A tyrosine sits one residue from the end of the target, a toxin from Azospirillum. Its ring belongs to a helix and, together with nonpolar side chains on a nearby strand, forms the surface that our binder, a nanobody, faces.

The target sequence: MHCWDDAKNEANRAKHGIDFAAAVLVFEALTVEFEVADSLARYGEVRLNAFGTIADRLFLCVYTPRCGWRHIISLRRASKKEVQLYG

The starting nanobody: DVQLVESGGGLVQPGGSLRLSCAASGRTFVGPPMGWFRQAPGKAREFVVAINFKGTTKDAVSLEGRFTISRDNAKNTVYLQINSLRPEDTAVYYCASKKANPLDLIPSESDADYWGQGTLVTVSS

The two are predicted to dock like this:
Amino acid sequence: MHCWDDAKNEANRAKHGIDFAAAVLVFEALTVEFEVADSLARYGEVRLNAFGTIADRLFLCVYTPRCGWRHIISLRRASKKEVQLYG
Amino acid sequence: DVQLVESGGGLVQPGGSLRLSCAASGRTFVGPPMGWFRQAPGKAREFVVAINFKGTTKDAVSLEGRFTISRDNAKNTVYLQINSLRPEDTAVYYCASKKANPLDLIPSESDADYWGQGTLVTVSS
């Protein structure tokens, strides 16, 4: 299941136009998942990049795993470069 | 955490073929670089073949193309097809993966983050 900070979700909606509730769709069509470089040193936690498709568009969800849950940190459309690399 | 489990090893005749499988479980594990290594009795573990997220592969030149890697992302599984088996292919075969940089390959042991327990292949007449 998924969880998040409400303030971070509101910031994500303002910046990217996407609600964190949509993260389930990324994970239903996951293309690749890998660790964020140096995330433990930078943030004090392991963070993961999850790329998945929603309606033929690639999205990136960044999250940290917590006790069998995914704590969502950000959710956005993949950039052009990210589509070339991970699409 | 991630677990890799190899299967498909066994006793085969020279000239035969064998398909090994490596299934990933644990944390969601989609699209990472994967590789196969082997360790013959009394020898160092050596690179066999690798595949990255995009399906780019690399194999050990000395194996003459007899070893082919493929992947099925829906099943979270990679395969090693071994053809024209020879007695010198007798070894424990290990699956390996990398936790980051999905476009990389795994050309050496030091590039791998996760290892399976191995599956034994014995080639004898």

Every structure and binding change described here is a computational prediction, not an observation. Residues are numbered sequentially along each chain, without an antibody numbering scheme.

At the start, that tyrosine, the target's Tyr86, meets the binder's Phe53 and Pro102, in the binding loops CDR2 and CDR3. The binder's Val30 and Lys99 hydrogen-bond to the strand running from Thr31 to Glu35 of the target, while its Lys54 and Leu103 lie against the target's Leu85.

Should we worry that K54R in CDR2 and L103R in CDR3 might wreck binding? No, together they are predicted to enhance it. Lys54 rests on the target's Leu85 and hydrogen-bonds to the Gly87 backbone, whereas Arg54 bonds to the backbone of Gln84 and Leu85. Arg103 keeps leucine's contact with Leu85 and also reaches Tyr86. Arginine plausibly suits a helix end, where backbone carbonyls lack partners. CDR1 also gains contacts with the target's Glu33, Glu35 and Pro65. Neither mutation can claim the credit alone, and both carry forward.

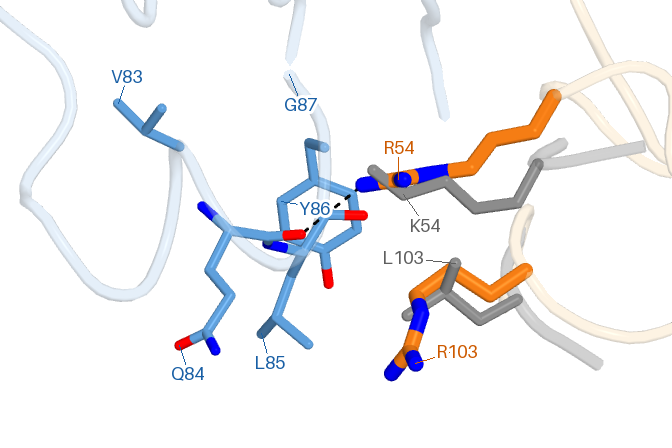
K54R and L103R beside target residues Val83 to Gly87, with old side chains gray, new ones orange and the target's residues blue. In every panel, a dashed line is a polar contact in that particular model; the discussion ignores those that don't recur across predictions.

Is binding preserved, improved or reduced following T28H in CDR1 and P102M in CDR3? Greatly reduced, by prediction, compared with the best design so far. Thr28 only grazes the target's Glu33, but Pro102 nestles among Val32, Phe34 and Tyr86. The mutant cannot be placed reliably, so its contacts are unknown. Losing proline's compact, rigid ring is a reasonable suspect, though His28 may contribute. Neither mutation stays.

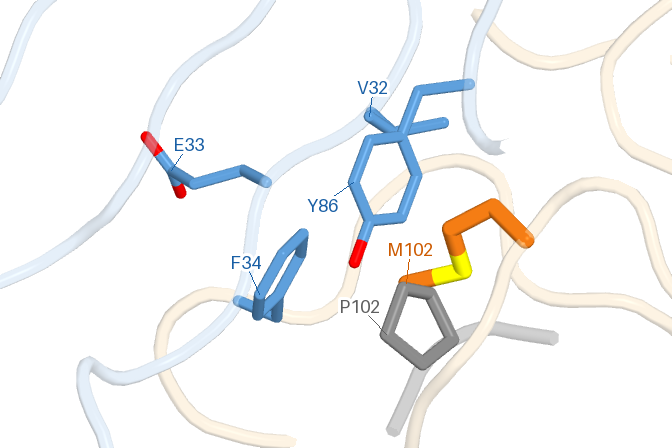
P102M beside the target's Val32, Phe34 and Tyr86.

If we introduce G31Y in CDR1 and R54Y in CDR2, does binding go down? Yes, predicted binding drops steeply. Gly31 lightly touches the target's Val32, and Arg54 bonds to the backbone at the helix end. With the tyrosines, no trustworthy arrangement emerges. A ring may not fit where glycine sits, or tyrosine may fail to replace arginine's hydrogen bonds. We discard both.

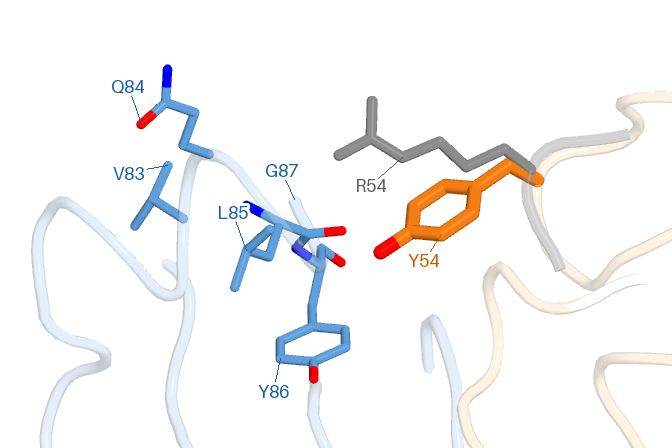
R54Y laid onto the earlier design's pose, near target residues Val83 to Gly87.

Is F29L in CDR1 an upgrade? Yes, a predicted upgrade. Phe29 lies against the target's Glu33, Glu35 and Leu48. Leu29 keeps Glu33 and Leu48 and lets go of Glu35. Perhaps the smaller side chain supplies enough nonpolar contact without pressing a ring against that acidic residue. Touching more of the target is not always better, and Leu29 carries forward.

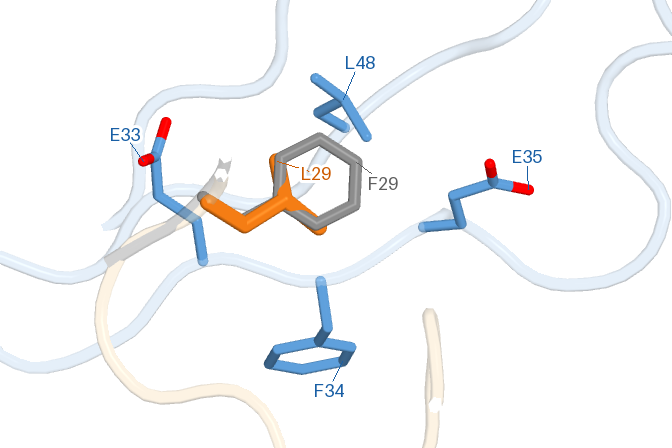
F29L beside the target's Glu33, Glu35 and Leu48.

Is there reason to fear for binding with R27F in CDR1 and P102Y in CDR3? Yes, it is predicted to worsen greatly. Beforehand, Arg27 leans on the target's Pro65 and Pro102 occupies the Val32, Phe34 and Tyr86 patch. Afterwards, the binder's position is uncertain. Tyrosine may be too bulky for proline's place, but its effect cannot be separated from that of Phe27. Both are dropped.

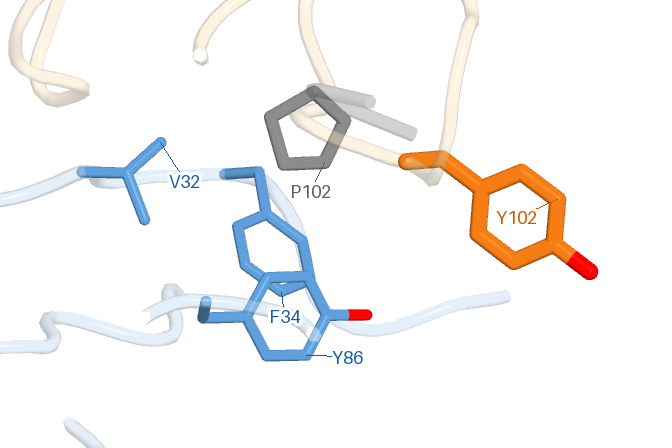
P102Y overlaid on the earlier design's pose, with the target's Val32, Phe34 and Tyr86.

Do V30K in CDR1 and P102Y in CDR3 preserve, improve or reduce binding? They reduce it sharply in the model. Val30 touches the target's Leu30 and pairs backbone to backbone with Glu33, so lysine brings a charge to a nonpolar contact, while tyrosine again replaces the proline at Phe34 and Tyr86. No dependable complex results. The recurrence of P102Y casts suspicion on it without isolating it, and we keep neither mutation.

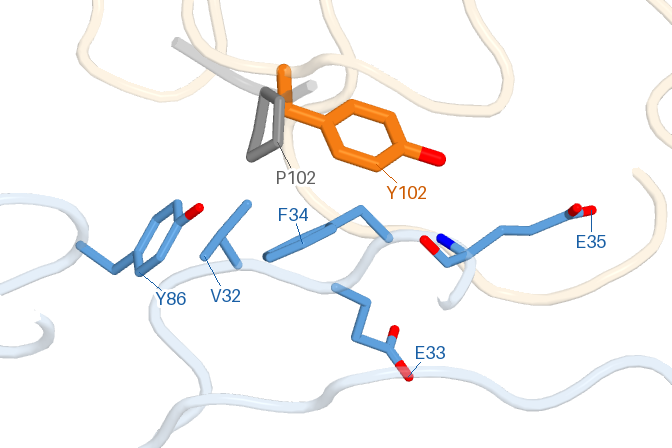
P102Y laid onto the earlier design's pose, beside the target's Val32 to Glu35 and Tyr86.

So if we introduce A100W in CDR3, does binding go down? Yes, it is expected to fall a long way. Ala100 just brushes the target's Phe34 and Glu35, and Trp100, for all its surface, finds no lasting contact. The large ring may disturb the loop that presents the binder's Lys99 and Pro102, though the contacts do not show this. Tryptophan is set aside.

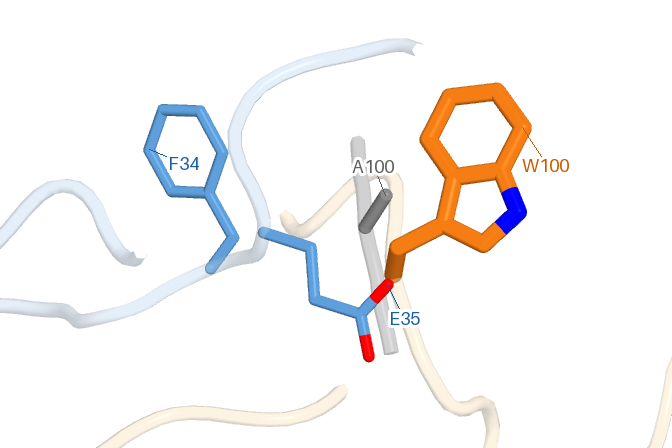
A100W near the target's Phe34 and Glu35.

Is R103K in CDR3 an upgrade? No, a predicted downgrade. Arg103 lies against the target's Leu85 and Tyr86, while Lys103 retains only Leu85. Both are positively charged, so the difference probably comes from arginine's longer reach and flat end group, which suits an aromatic neighbor. Arg103 stays.

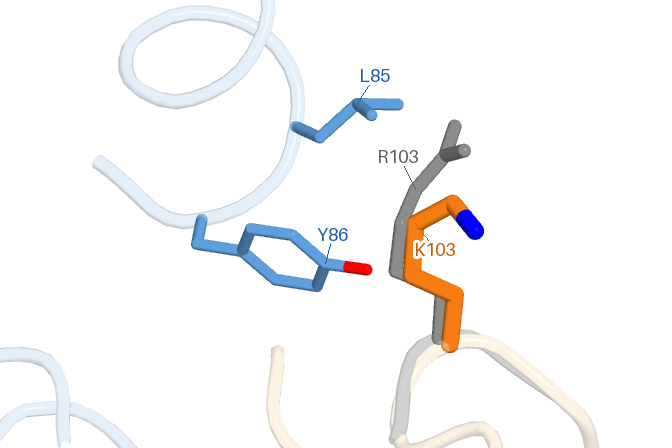
R103K beside the target's Leu85 and Tyr86.

Should we worry that L29R in CDR1 might spoil binding? Yes, binding is predicted to worsen. Leu29 touches the target's Glu33 and Leu48. Arg29 keeps Leu48, gives up Glu33 and forms a salt bridge with Glu35. That looks attractive, but Glu35 already has a partner in the binder's Lys99, and another may not repay the cost of pulling a flexible, charged side chain from water. We keep Leu29.

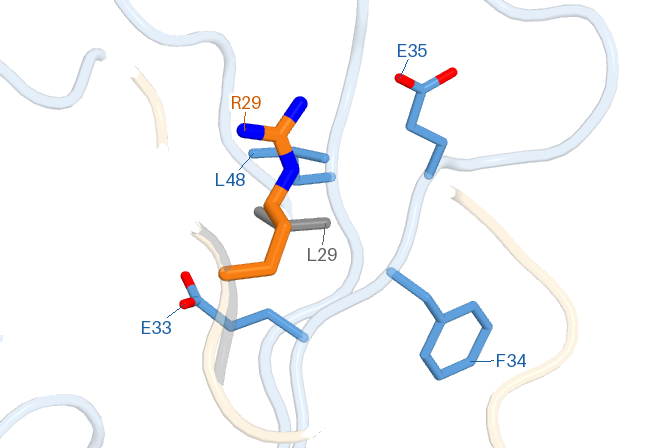
L29R beside the target's Glu33, Glu35 and Leu48.

Is binding preserved, improved or reduced following F53P in CDR2? Reduced, and the predicted loss is large. Phe53 rests on the target's Val32 and Tyr86, spanning strand and helix. The proline design has no convincing placement. Proline removes the aromatic ring and constrains the backbone, and either could be responsible. The mutation is dropped.

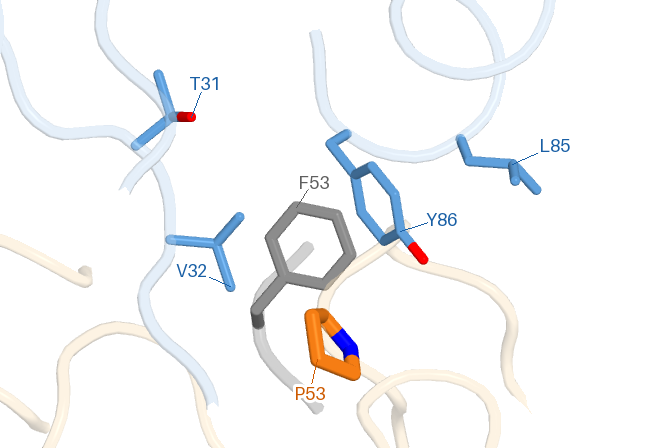
F53P with the target's Thr31, Val32, Leu85 and Tyr86.

If we introduce F53L instead, does binding go down? Yes, computed binding drops heavily. Leucine is nonpolar and lacks proline's backbone restriction, yet the model again cannot settle on a complex. This suggests that covering the target's Val32 and Tyr86 takes a broad, flat ring, and that greasiness alone is not enough. Phe53 remains.

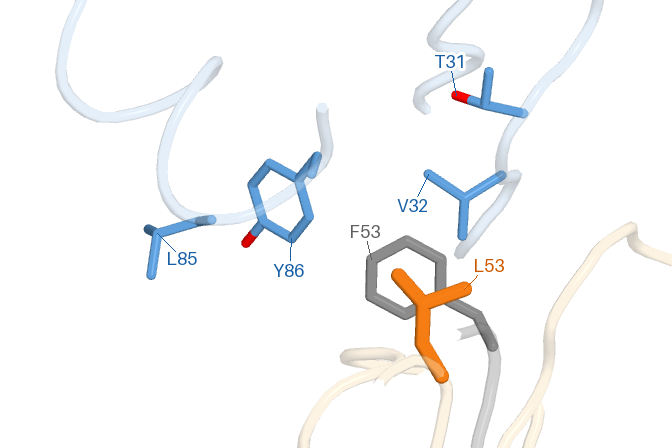
F53L with the target's Thr31, Val32, Leu85 and Tyr86.

Is the pair P32A in CDR1 and A100S in CDR3 an upgrade? Yes, the model predicts an upgrade. The binder's position 32 has no persistent contact as either proline or alanine, and Ser100 skims the target's Phe34 and Glu35 just as alanine does. The contacts do not explain the gain, which might come from loop shape or flexibility. Both mutations join the best design so far.

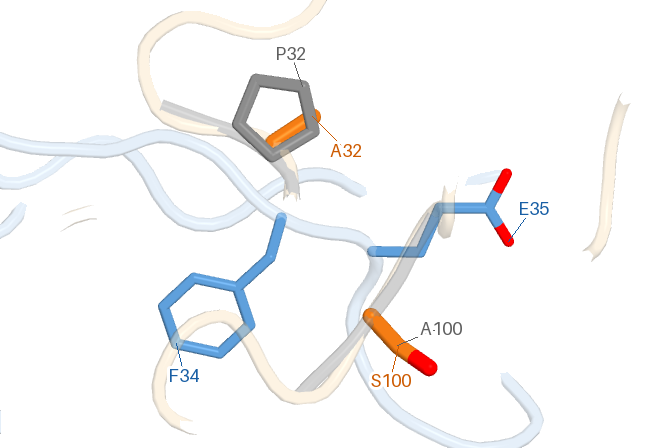
A100S and P32A, shown with the target's Phe34 and Glu35.

Should V30N in CDR1 and L105I in CDR3 make us worry about binding? Yes, it is predicted to become much weaker. Asn30 keeps valine's contact with the target's Leu30 and its hydrogen bonds to Glu33, and now also packs against Glu33. Position 105 has no stable contact either way, while the binder's Phe53 loses a contact with the target's Thr31. Valine may suit strand pairing and a leucine neighbor better than polar asparagine does, but Ile105 could also act through its loop. Neither is kept.

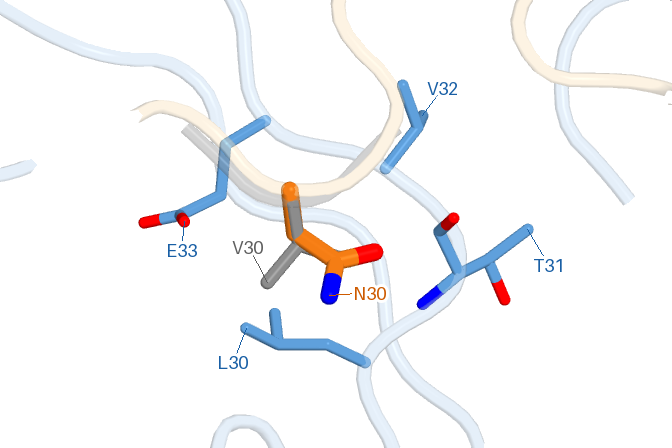
V30N along target residues Leu30 to Glu33.

Does K99I in CDR3 leave binding preserved, improved or reduced? Strongly reduced, according to the prediction. Lys99 pairs with the backbone of the target's Glu35, lies against that residue and forms a salt bridge to it. Ile99 keeps the pairing and packing but has no charge, and Phe53 again slips from the target's Thr31. The lost salt bridge is the likeliest cause, and Lys99 stays.

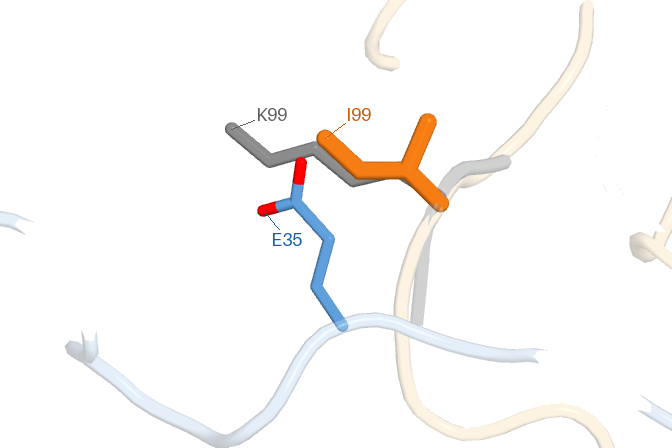
K99I beside the target's Glu35.

If we introduce V30H in CDR1 and P102W in CDR3, does binding go down? Yes, modelled binding falls sharply. Val30, at the target's Leu30 and Glu33, and Pro102, at Val32, Phe34 and Tyr86, both give way to larger rings, and the resulting complex is too uncertain to read. Crowding at either position is plausible. Both mutations are discarded.

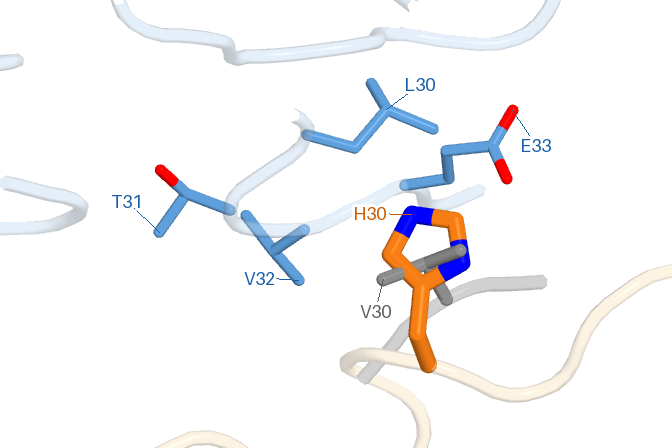
V30H overlaid on the earlier design's pose, along target residues Leu30 to Glu33.

Is P102G in CDR3 an upgrade? No, it is predicted to be a major downgrade. Where proline sits firmly on the target's Val32, Phe34 and Tyr86, glycine hardly reaches Val32 and Phe34 and misses Tyr86. The binder's Phe53 also loses the target's Thr31. Here position 102 changes alone, so proline itself appears to matter, probably by filling the patch and stiffening the loop. We keep it.

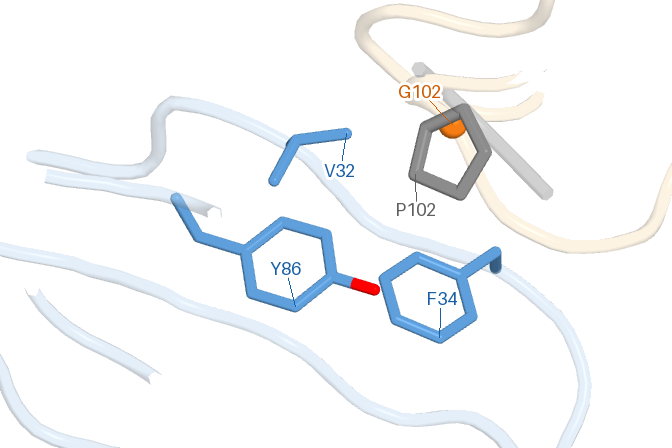
P102G beside the target's Val32 and Phe34.

Need we worry that F53Y in CDR2 might harm binding? Yes, it is expected to weaken. Tyr53 keeps phenylalanine's contacts with the target's Val32 and Tyr86 and adds a hydrogen bond to the Leu85 backbone, but loses Thr31. Accommodating the hydroxyl may shift the ring. The setback is smaller than with leucine or proline, consistent with a preference for an aromatic residue, and Phe53 stays.

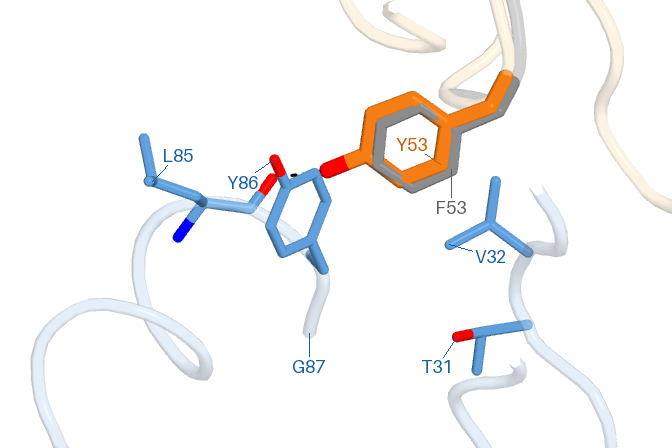
F53Y with the target's Thr31, Val32, Leu85 and Tyr86.

Is binding preserved, improved or reduced following K98R in CDR3? Roughly preserved, the model predicts. Neither lysine nor arginine holds a contact with the target here, and the charge is unchanged, which probably explains the indifference. The mutation is not carried forward.

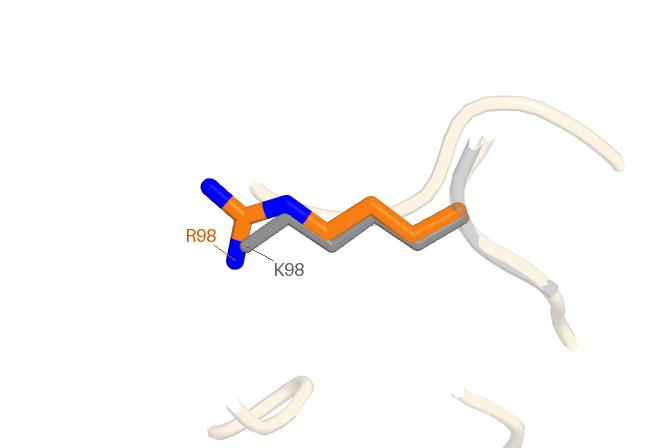
K98R, with no target residue close enough to be drawn.

The best design overall carries F29L, P32A, K54R, A100S and L103R. It is predicted to bind far better than the starting nanobody, although its modelled interface is only moderately certain.

The final sequence: DVQLVESGGGLVQPGGSLRLSCAASGRTLVGAPMGWFRQAPGKAREFVVAINFRGTTKDAVSLEGRFTISRDNAKNTVYLQINSLRPEDTAVYYCASKKSNPRDLIPSESDADYWGQGTLVTVSS

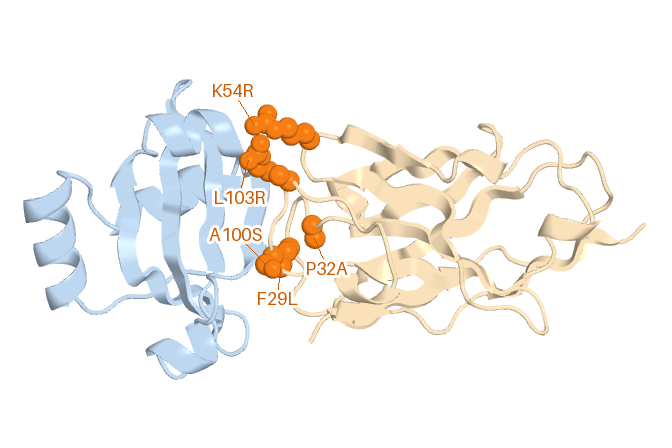
The whole final complex, with the target pale blue, the binder pale orange and side chains that differ from the start as orange spheres.

For this target, the predictions favor a binder that covers the nonpolar patch of Val32, Phe34 and Tyr86 with closely fitting shapes: phenylalanine at binder position 53 and proline at 102. Along the target's strand, they favor backbone pairing from the binder's Val30 to Glu33 and from its Lys99 to Glu35, with a positive charge at 99 for the salt bridge. The case for valine at 30 is less direct, since it never changes alone. At binder position 29, leucine does better against the target's Glu33 and Leu48 than phenylalanine or arginine.

At the end of the target's helix, the predictions favor the arginines introduced together. In the final design, Arg54 hydrogen-bonds to the backbone of Gln84, Leu85 and Gly87, while Arg103 lies on Leu85 and Tyr86, a job lysine does less well. They also favor a small residue at binder position 100, such as the serine that arrives with Ala32.

The changes to avoid, by these predictions, are replacing Pro102, altering the ring at 53, removing the charge at 99 and adding a bulky ring at 100. A new salt bridge or hydrogen bond deserves caution when it comes at the expense of existing packing, as it does with the binder's Arg29 and Tyr53.